The starting design is a 126-residue nanobody, modelled with all three CDR loops against a largely helical patch of bacterial small ribosomal subunit protein bS18.

Target sequence: MNKKSGRDSGLAMPKRRKSDPLVAAKIEFVDYKDVNLLRKFLSESGKILPARITGTSRTNQRMITKAIKRARAIGLLPFSGNS

Starting nanobody: QVQLQESGGGLVQAGGSLRLSCAASERTFSLYDMGWFRQGPGKEREFAAAIMWINGRTYYADSVKGRFTISRDNDKNTVYLQMNSLKPDDTAVYYCAALDLPSLSQLRRPEGYDYWGQGTQVTVSS

Co-folded model of the target and the binder:
Amino acid sequence: MNKKSGRDSGLAMPKRRKSDPLVAAKIEFVDYKDVNLLRKFLSESGKILPARITGTSRTNQRMITKAIKRARAIGLLPFSGNS
Amino acid sequence: QVQLQESGGGLVQAGGSLRLSCAASERTFSLYDMGWFRQGPGKEREFAAAIMWINGRTYYADSVKGRFTISRDNDKNTVYLQMNSLKPDDTAVYYCAALDLPSLSQLRRPEGYDYWGQGTQVTVSS
């Protein structure tokens, strides 16, 4: 006994989410050398905060994650603290 | 560098309401935790309310919980403090503050905040 009728469909996708912190800050590109910006997306233990926590869109989350990993590789940011 | 400017203070009778505003001069305002602190006559500056940039989570001092509401509008780079059911003990200079590096342990501590406004006077008469 399943009902699937009455659902609206076919709406245009929004171009940008207002809750996305990079959209709200009008940041289109993330410089992996901008340590102050990148640290805002790390927990106190140095873990990359998940998108559901920060409200970051999927595309912007990928960009932030890539930038953080680059910064870690050259010593600008710590890896997560497991100790 | 962040510049913060409070407004909306004034004289109000006990039981009344005021809404304070704090405008920020920072494009990345959406990435700051924001707080309201107050300093009454002859008292130290004390925590009133804070709002995290992450998920908009809010925190309140016990003395204002249920009466004050902090909110933010990232499009306007503004944080608000709605103050209801005001008491004479709420008389103070109210300061807006910004915390650059998010830290839950520092949200309630004035010493943890990086940028401060000049303050706006709120006076609650009997």
């Amino acid at each position: 006994m399943n009902k699937k009728s009455g659902r609206d469909s076919g709406l245009a996708m929004p171009k940008r989410r207002k809750s996305d912190p990079l959209v709200a800050a009008k940041i289109e590109f993330v410089d992996y050398k901008d340590v102050n910006l990148l640290r805002k997306f790390l927990s106190e233990s140095g873990k990359i905060l998940p998108a559901r926590i920060t409200g970051t869109s999927r595309t912007n989350q990928r960009m932030i994650t890539k930038a953080i990993k680059r910064a870690r590789a050259i010593g600008l940011l710590p890896f997560s603290g497991n100790s | 560098q962040v510049q913060l400017q409070e407004s909306g203070g004034g004289l109000v009778q006990a039981g009344g309401s005021l809404r304070l505003s704090c405008a920020a001069s920072e494009r990345t305002f959406s990435l700051y935790d924001m707080g309201w602190f107050r300093q009454g006559p002859g008292k130290e500056r004390e925590f009133a309310a804070a709002i995290m940039w992450i998920n908009g989570r809010t925190y309140y001092a016990d003395s204002v919980k249920g009466r004050f509401t902090i909110s933010r509008d990232n499009d306007k780079n503004t944080v608000y403090l709605q103050m209801n059911s005001l008491k004479p003990d709420d008389t103070a200079v109210y300061y807006c503050a910004a915390l650059d590096l998010p830290s839950l342990s520092q949200l309630r501590r004035p010493e943890g905040y990086d940028y401060w406004g000049q303050g706006t006077q709120v006076t609650v008469s009997s």

Every structure and outcome here is computed, with nothing measured in a laboratory. Numbering is sequential along each chain, not by an antibody scheme, and residues belong to the binder unless marked as the target's.

In CDR1, Thr28 and Ser30 lie by target Ala25 and Ala24. Leu31 and CDR2's Trp53 both rest against target Pro21, Lys40 and Phe41, while Ile54 meets target Ile53. CDR3 runs along target Arg39, Lys40 and Glu44.

Round 1. Ile54 packs against target Ile53, and Ser105 grazes target Glu44. Is the Ile54Asn + Ser105Asn variant predicted to bind more strongly?

Result: No, it is predicted to bind more weakly, so the starting design stays. No reliable pose emerges. Losing a hydrophobic contact may matter, but this round cannot separate the replacements.

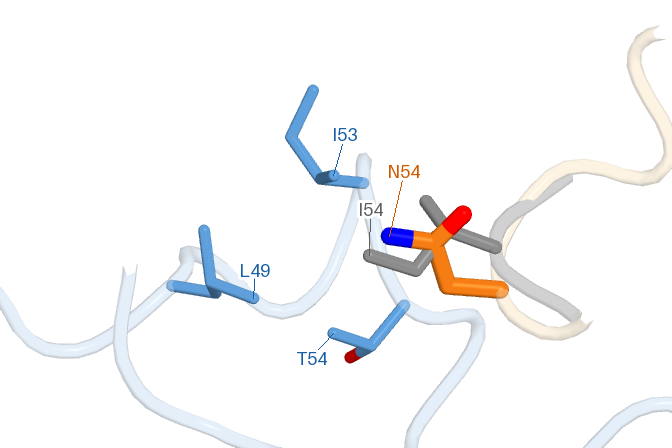
Ile54Asn, overlaid on the earlier pose, with the old side chain gray, the new one orange, and target Leu49, Ile53 and Thr54 blue. These views use one predicted model apiece and draw its polar contacts as dashes; only those that persist from model to model count as bonds in the text.

Round 2. Thr28 rests on target Ala25. Is predicted binding diminished in the Thr28Arg variant?

Result: No; predicted binding is enhanced, and this becomes the running best. Arg28 keeps target Ala25, reaches target Ile27 and forms a salt bridge with target Asp34. Elsewhere, Asp75 meets target Lys18. Arginine's length and positive charge probably exploit an acid that threonine cannot reach.

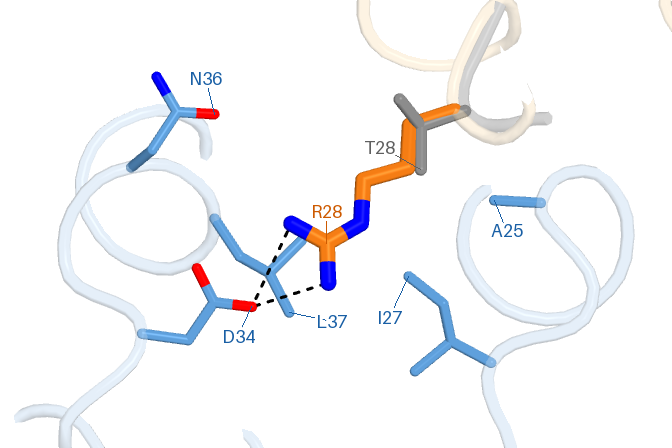
Thr28Arg with target Ala25, Ile27 and Asp34.

Round 3. Tyr32 only brushes target Lys40. Relative to the running best, would Tyr32Asp be expected to raise or lower binding?

Result: Lower it, most likely. Asp32 gains a salt bridge to target Lys40, but Arg28 loses target Ala25 and Asp75 loses target Lys18. Since Asp100 already pairs with target Lys40, a second acid may not repay the cost of shedding its water.

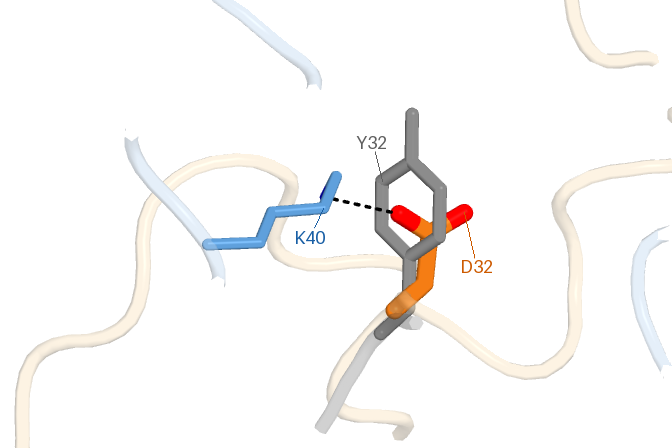
Tyr32Asp beside target Lys40.

Round 4. Leu101 lies against target Arg39. How does Leu101Val change predicted affinity?

Result: It probably leaves it unchanged, and leucine stays. The shorter valine makes no lasting contact. Ser30's hydrogen bond to target Pro21 also goes, as does packing on target Phe41 and Lys18. The contacts do not explain why these losses cost so little.

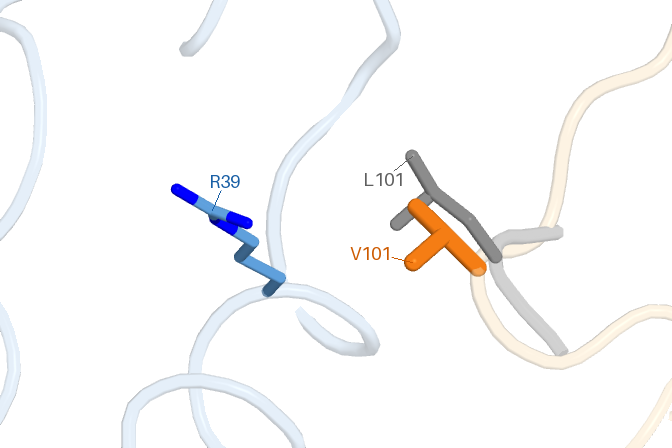
Leu101Val beside target Arg39.

Round 5. Leu31 touches target Pro21, Lys40 and Phe41, and its backbone hydrogen-bonds to that lysine. Is Leu31Pro predicted to strengthen binding?

Result: No, predicted binding is far weaker, with no dependable pose. Proline constrains the backbone and lacks leucine's reach, so it may spoil both loop shape and packing.

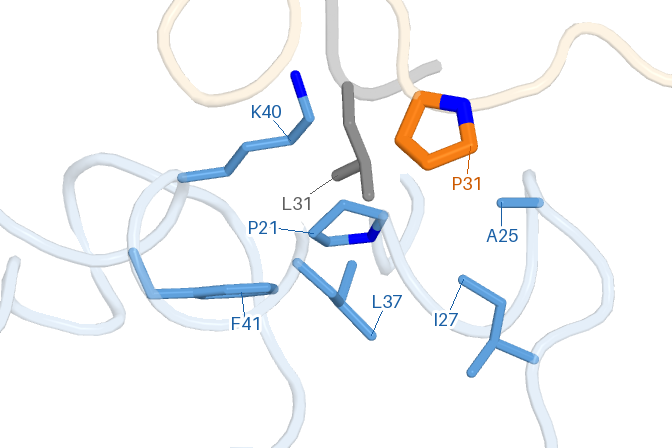
Leu31Pro with target Pro21, Lys40 and Phe41.

Round 6. Return to Ile54, which sits against target Ile53. Is predicted binding diminished by Ile54Asn alone?

Result: Yes, it is predicted to fall. Asn54 touches target Ile53 and Thr54, but Leu31 loses its backbone bond to target Lys40, and Asp75 leaves target Lys18. A polar amide is probably a poorer partner for the target's oily isoleucine.

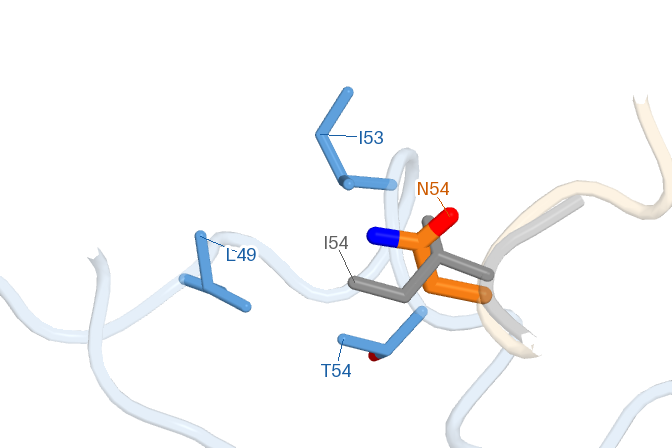
Ile54Asn near target Leu49, Ile53 and Thr54.

Round 7. Arg28 engages target Ala25, Ile27 and Asp34, while Asn55 hardly reaches target Ile53. Would Arg28Thr + Asn55Ile be expected to raise or lower binding?

Result: Lower it greatly, most likely, and no trustworthy pose appears. Giving up the salt bridge plausibly hurts. Yet the starting design docks with Thr28, so Ile55 may add trouble of its own.

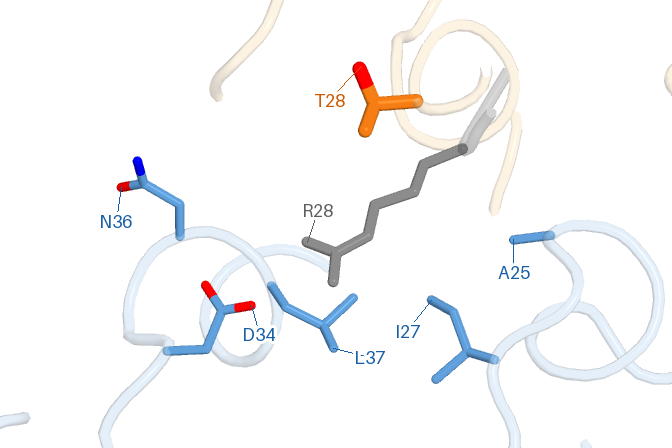
Arg28Thr with target Ala25, Ile27 and Asp34.

Round 8. In the running best, Ser30 hydrogen-bonds to the backbone of target Pro21 and Ala25 and touches target Ala24. How does Ser30Arg change computed affinity?

Result: It probably lowers it. Arg30 bonds instead to the backbone of target Ser19 and lies against target Pro21 and Ala24. Ser105 gains a bond to target Glu44, but Arg28, Leu31 and Asp75 each lose packing. Arginine may be too long to sit here without disturbing its neighbours.

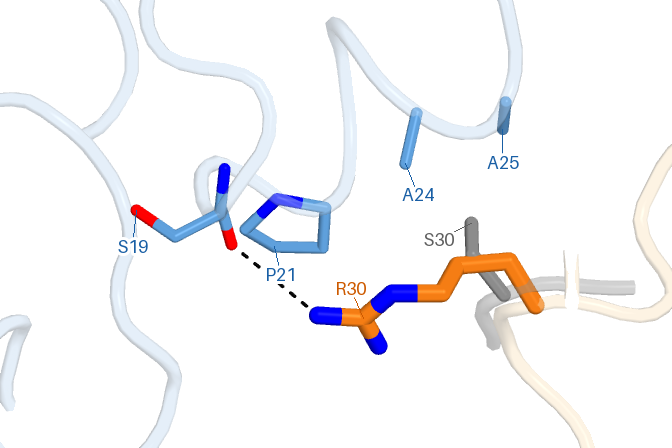
Ser30Arg with target Ser19, Pro21, Ala24 and Ala25.

Round 9. Trp53 spans target Pro21, Lys40, Phe41 and Thr54, whereas Ser105 skims target Glu44. Is the Trp53Met + Ser105His variant predicted to bind more strongly?

Result: No, it is predicted to bind far more weakly, and its placement is uncertain. Losing the broad aromatic ring is the likelier cause, though the pair alone cannot establish that.

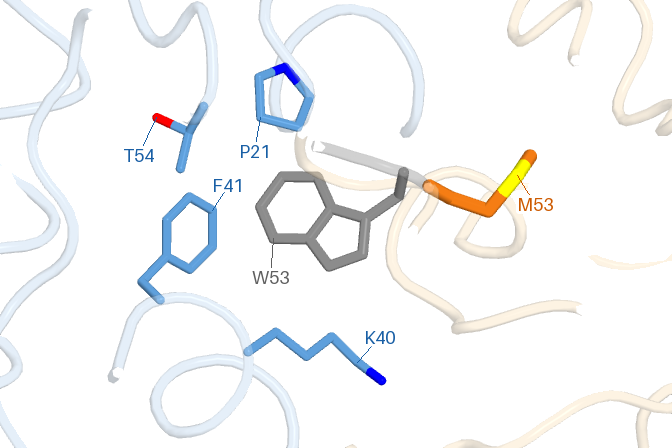
Trp53Met with target Pro21, Lys40, Phe41 and Thr54.

Round 10. Arg28 pairs with target Asp34, and Ser103 hydrogen-bonds to target Glu44. Is modelled binding diminished in the Arg28Ile + Ser103Lys variant?

Result: Yes, modelled binding drops sharply. Ile28 retains only target Ala25, and Lys103 scarcely meets target Glu44 despite their opposite charges. Either lost polar interaction could contribute.

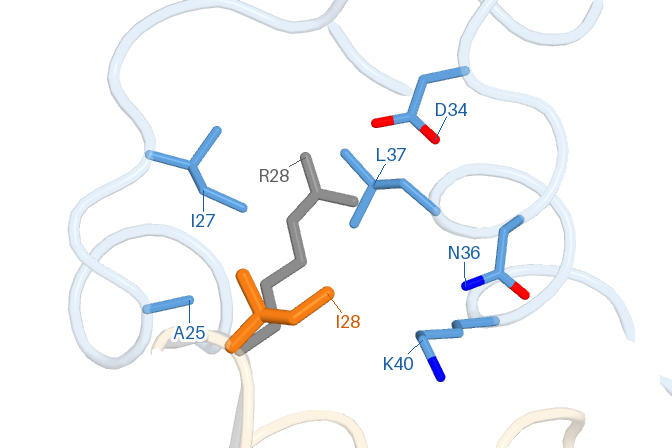
Arg28Ile with target Ala25, Ile27 and Asp34.

Round 11. Asp100 hydrogen-bonds to target Asn36 and holds target Lys40 through a salt bridge and a backbone bond; Ser103 bonds to target Glu44. Would Asp100Glu + Ser103Met be expected to raise or lower binding?

Result: Neither; predicted binding is about the same, and the pair is not kept. Glu100 retains only the backbone bond, Met103 just brushes target Glu44, and Asp75 leaves target Lys18. The original side-chain bonds may therefore be dispensable.

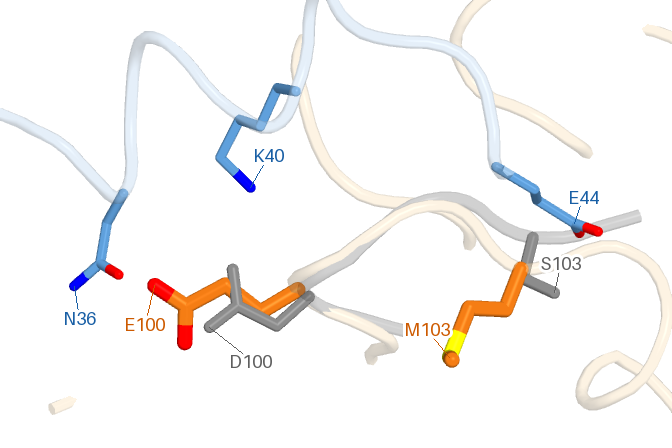
Asp100Glu + Ser103Met with target Asn36, Lys40 and Glu44.

Round 12. Consider Trp53 again, against target Pro21, Lys40, Phe41 and Thr54. How does Trp53Met alone change predicted affinity?

Result: It probably lowers it a great deal, again without a reliable pose. This replacement suffices for a loss like that in round 9. Methionine is hydrophobic too, so the ring's size and flatness seem to matter.

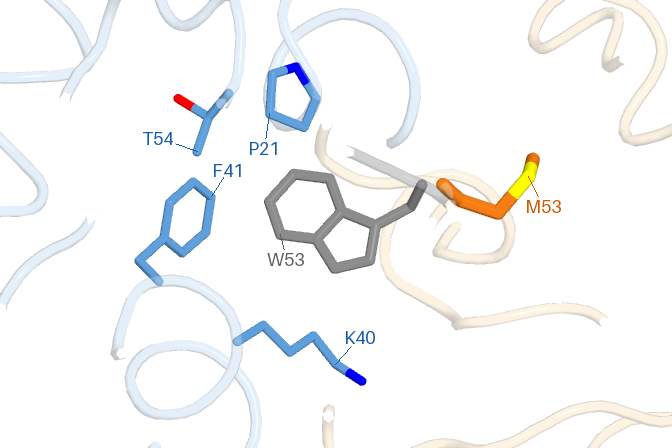
Trp53Met amid target Pro21, Lys40, Phe41 and Thr54.

Round 13. Ser30 bonds to the backbone of target Pro21 and Ala25, and Asn55 grazes target Ile53. Is the Ser30Asn + Asn55Met variant predicted to bind more strongly?

Result: Yes, predicted binding is stronger, and both replacements join Arg28 in the running best. Asn30 keeps serine's contacts and adds packing on target Ala25, while Met55 settles against target Ile53. Leu31 loses target Pro21 and Phe41, and Asp75 loses target Lys18. The new packing may outweigh those losses, but neither replacement can be credited alone.

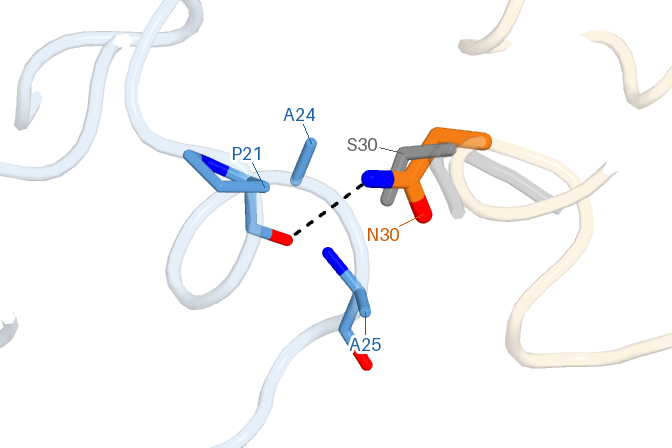
Ser30Asn with target Pro21, Ala24 and Ala25.

Round 14. Leu101 still rests on target Arg39. Is predicted binding diminished by Leu101Val in this background?

Result: No; it is predicted to improve, and Val101 is carried forward. This time valine holds target Arg39, and Leu31 picks up target Pro21 and Ala25. The same replacement is neutral in round 4, so the changes at 30 and 55 may let a smaller side chain seat the loops better.

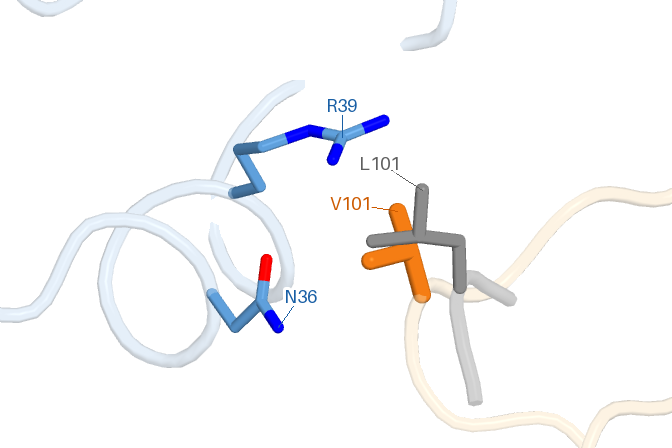
Leu101Val with target Asn36 and Arg39.

Round 15. Leu104 hydrogen-bonds through its backbone to target Glu44. Would Leu104Gly be expected to raise or lower binding?

Result: Neither; it would likely leave binding unchanged, and leucine stays. Glycine makes the same backbone bond, which suggests that the side chain adds little.

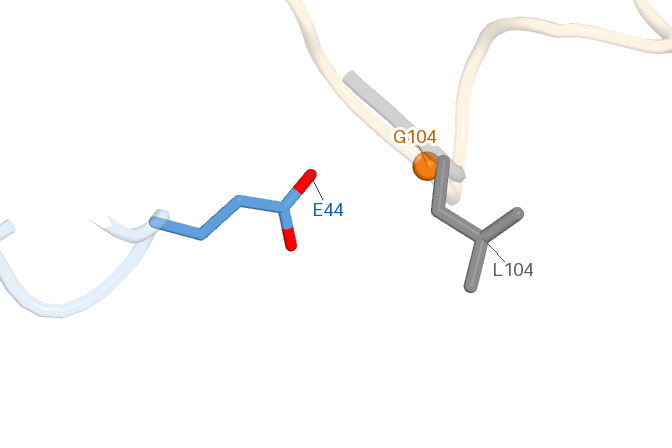
Leu104Gly beside target Glu44.

Round 16. Arg27 and Tyr32 make only glancing contact with target Ala25 and Lys40, respectively. How does Arg27Lys + Tyr32Asn change computed affinity?

Result: It probably lowers it steeply. Lys27 remains peripheral, Asn32 hydrogen-bonds to target Lys40, and Arg28 gains target Leu37. However, Arg28 and Leu31 both leave target Ala25, and Leu31 loses its backbone bond to target Lys40. Together with round 3, this hints that Tyr32 supports CDR1, although Lys27 may share the blame.

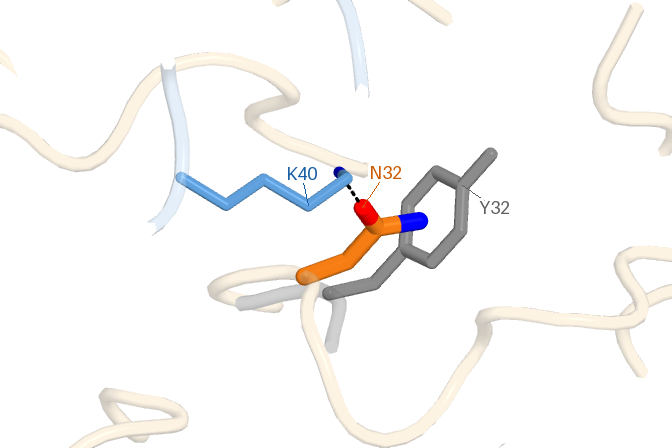
Tyr32Asn beside target Lys40.

Round 17. Asn30 bonds to the backbone of target Pro21 and Ala25, and Trp53 covers the patch around target Phe41. Is Asn30Leu + Trp53Leu predicted to strengthen binding?

Result: No, predicted binding is far weaker. Leu30 touches only target Ala24, Leu53 finds no stable partner, and the pose shifts. Arg28 loses its contacts, while Arg27 bonds to the backbone of target Ala24 and presses against the like-charged target Lys26. Removing hydrogen bonds and the ring together probably unseats the binder.

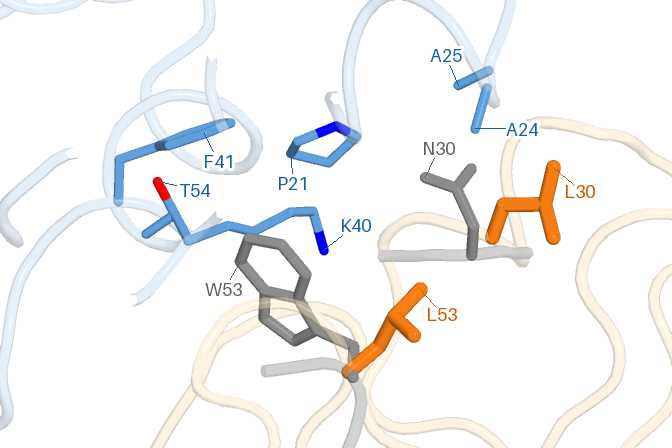
Asn30Leu + Trp53Leu with target Pro21, Ala24, Ala25, Lys40, Phe41 and Thr54.

Round 18. Leu31 now nestles among target Pro21, Ala25 and Lys40. Is predicted binding diminished in the Leu31Tyr variant?

Result: Yes, the predicted loss is large, and no convincing pose forms. Tyrosine may be too bulky here. Since proline also fares badly, the site seems to need something close to leucine's shape.

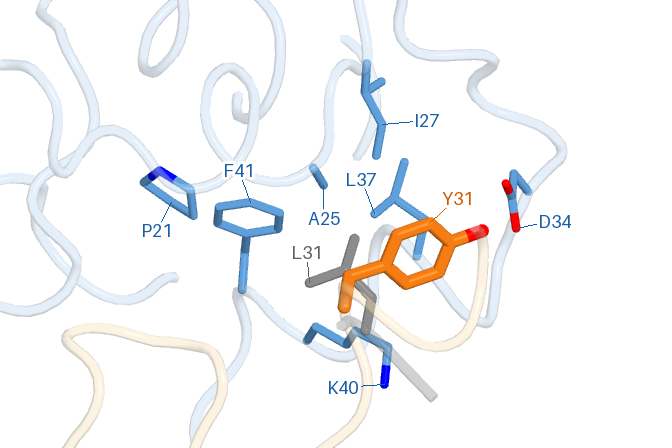
Leu31Tyr with target Pro21, Ala25, Leu37, Lys40 and Phe41.

Round 19. Trp53 still contacts target Pro21, Lys40, Phe41 and Thr54. Relative to the running best, would Trp53Ser be expected to raise or lower binding?

Result: Lower it greatly, most likely. Ser53 makes no persistent contact. Ile54 leaves target Ile53 for target Pro21, Lys40 and Phe41, and Ser103 loses its bond to target Glu44. The neighbouring isoleucine apparently moves into the vacancy but cannot replace the ring.

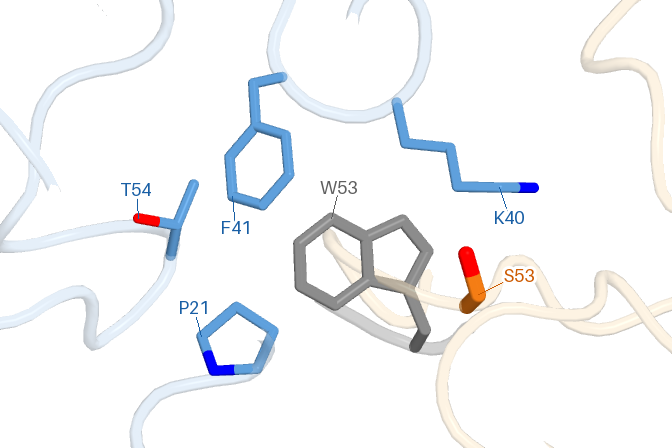
Trp53Ser with target Pro21, Lys40, Phe41 and Thr54.

The best design overall comes from round 14 and carries Thr28Arg + Ser30Asn + Asn55Met + Leu101Val. It is predicted to bind far better than the start, with a confidently modelled interface.

Final sequence: QVQLQESGGGLVQAGGSLRLSCAASERRFNLYDMGWFRQGPGKEREFAAAIMWIMGRTYYADSVKGRFTISRDNDKNTVYLQMNSLKPDDTAVYYCAALDVPSLSQLRRPEGYDYWGQGTQVTVSS

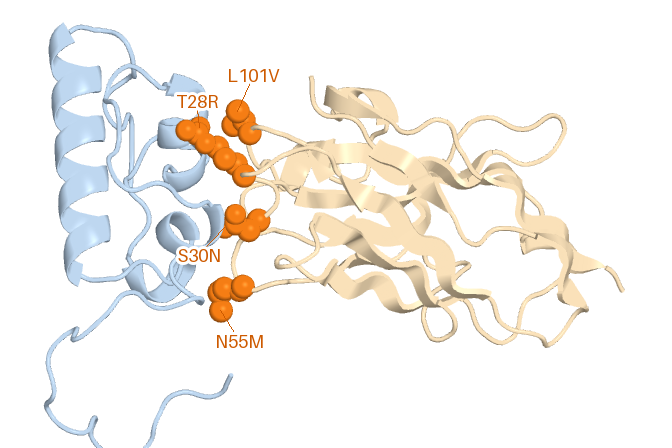
The whole final complex, with the target pale blue, the binder pale orange and the side chains that differ from the start as orange spheres.

So what does this target want from a binder? The predictions favor a hydrophobic centre, with tryptophan at 53 and leucine at 31 against target Pro21 and Lys40, and the ring extending to target Phe41 and Thr54. Around it, they favor arginine at 28 to reach target Asp34, a compact hydrogen-bonding residue at 30, and isoleucine at 54 against target Ile53. Methionine at 55 shares that partner, though its benefit is seen only alongside Asn30. CDR3 appears more tolerant: positions 100 and 104 keep their backbone bonds to target Lys40 and Glu44 when their side chains change, and valine at 101 helps once Asn30 and Met55 are present.

The predictions argue against shrinking Trp53, putting proline or tyrosine at 31, giving up Arg28, or placing arginine at 30 or asparagine at 54. They also disfavor trading Tyr32 for a small polar residue, even one that makes a new bond to the target.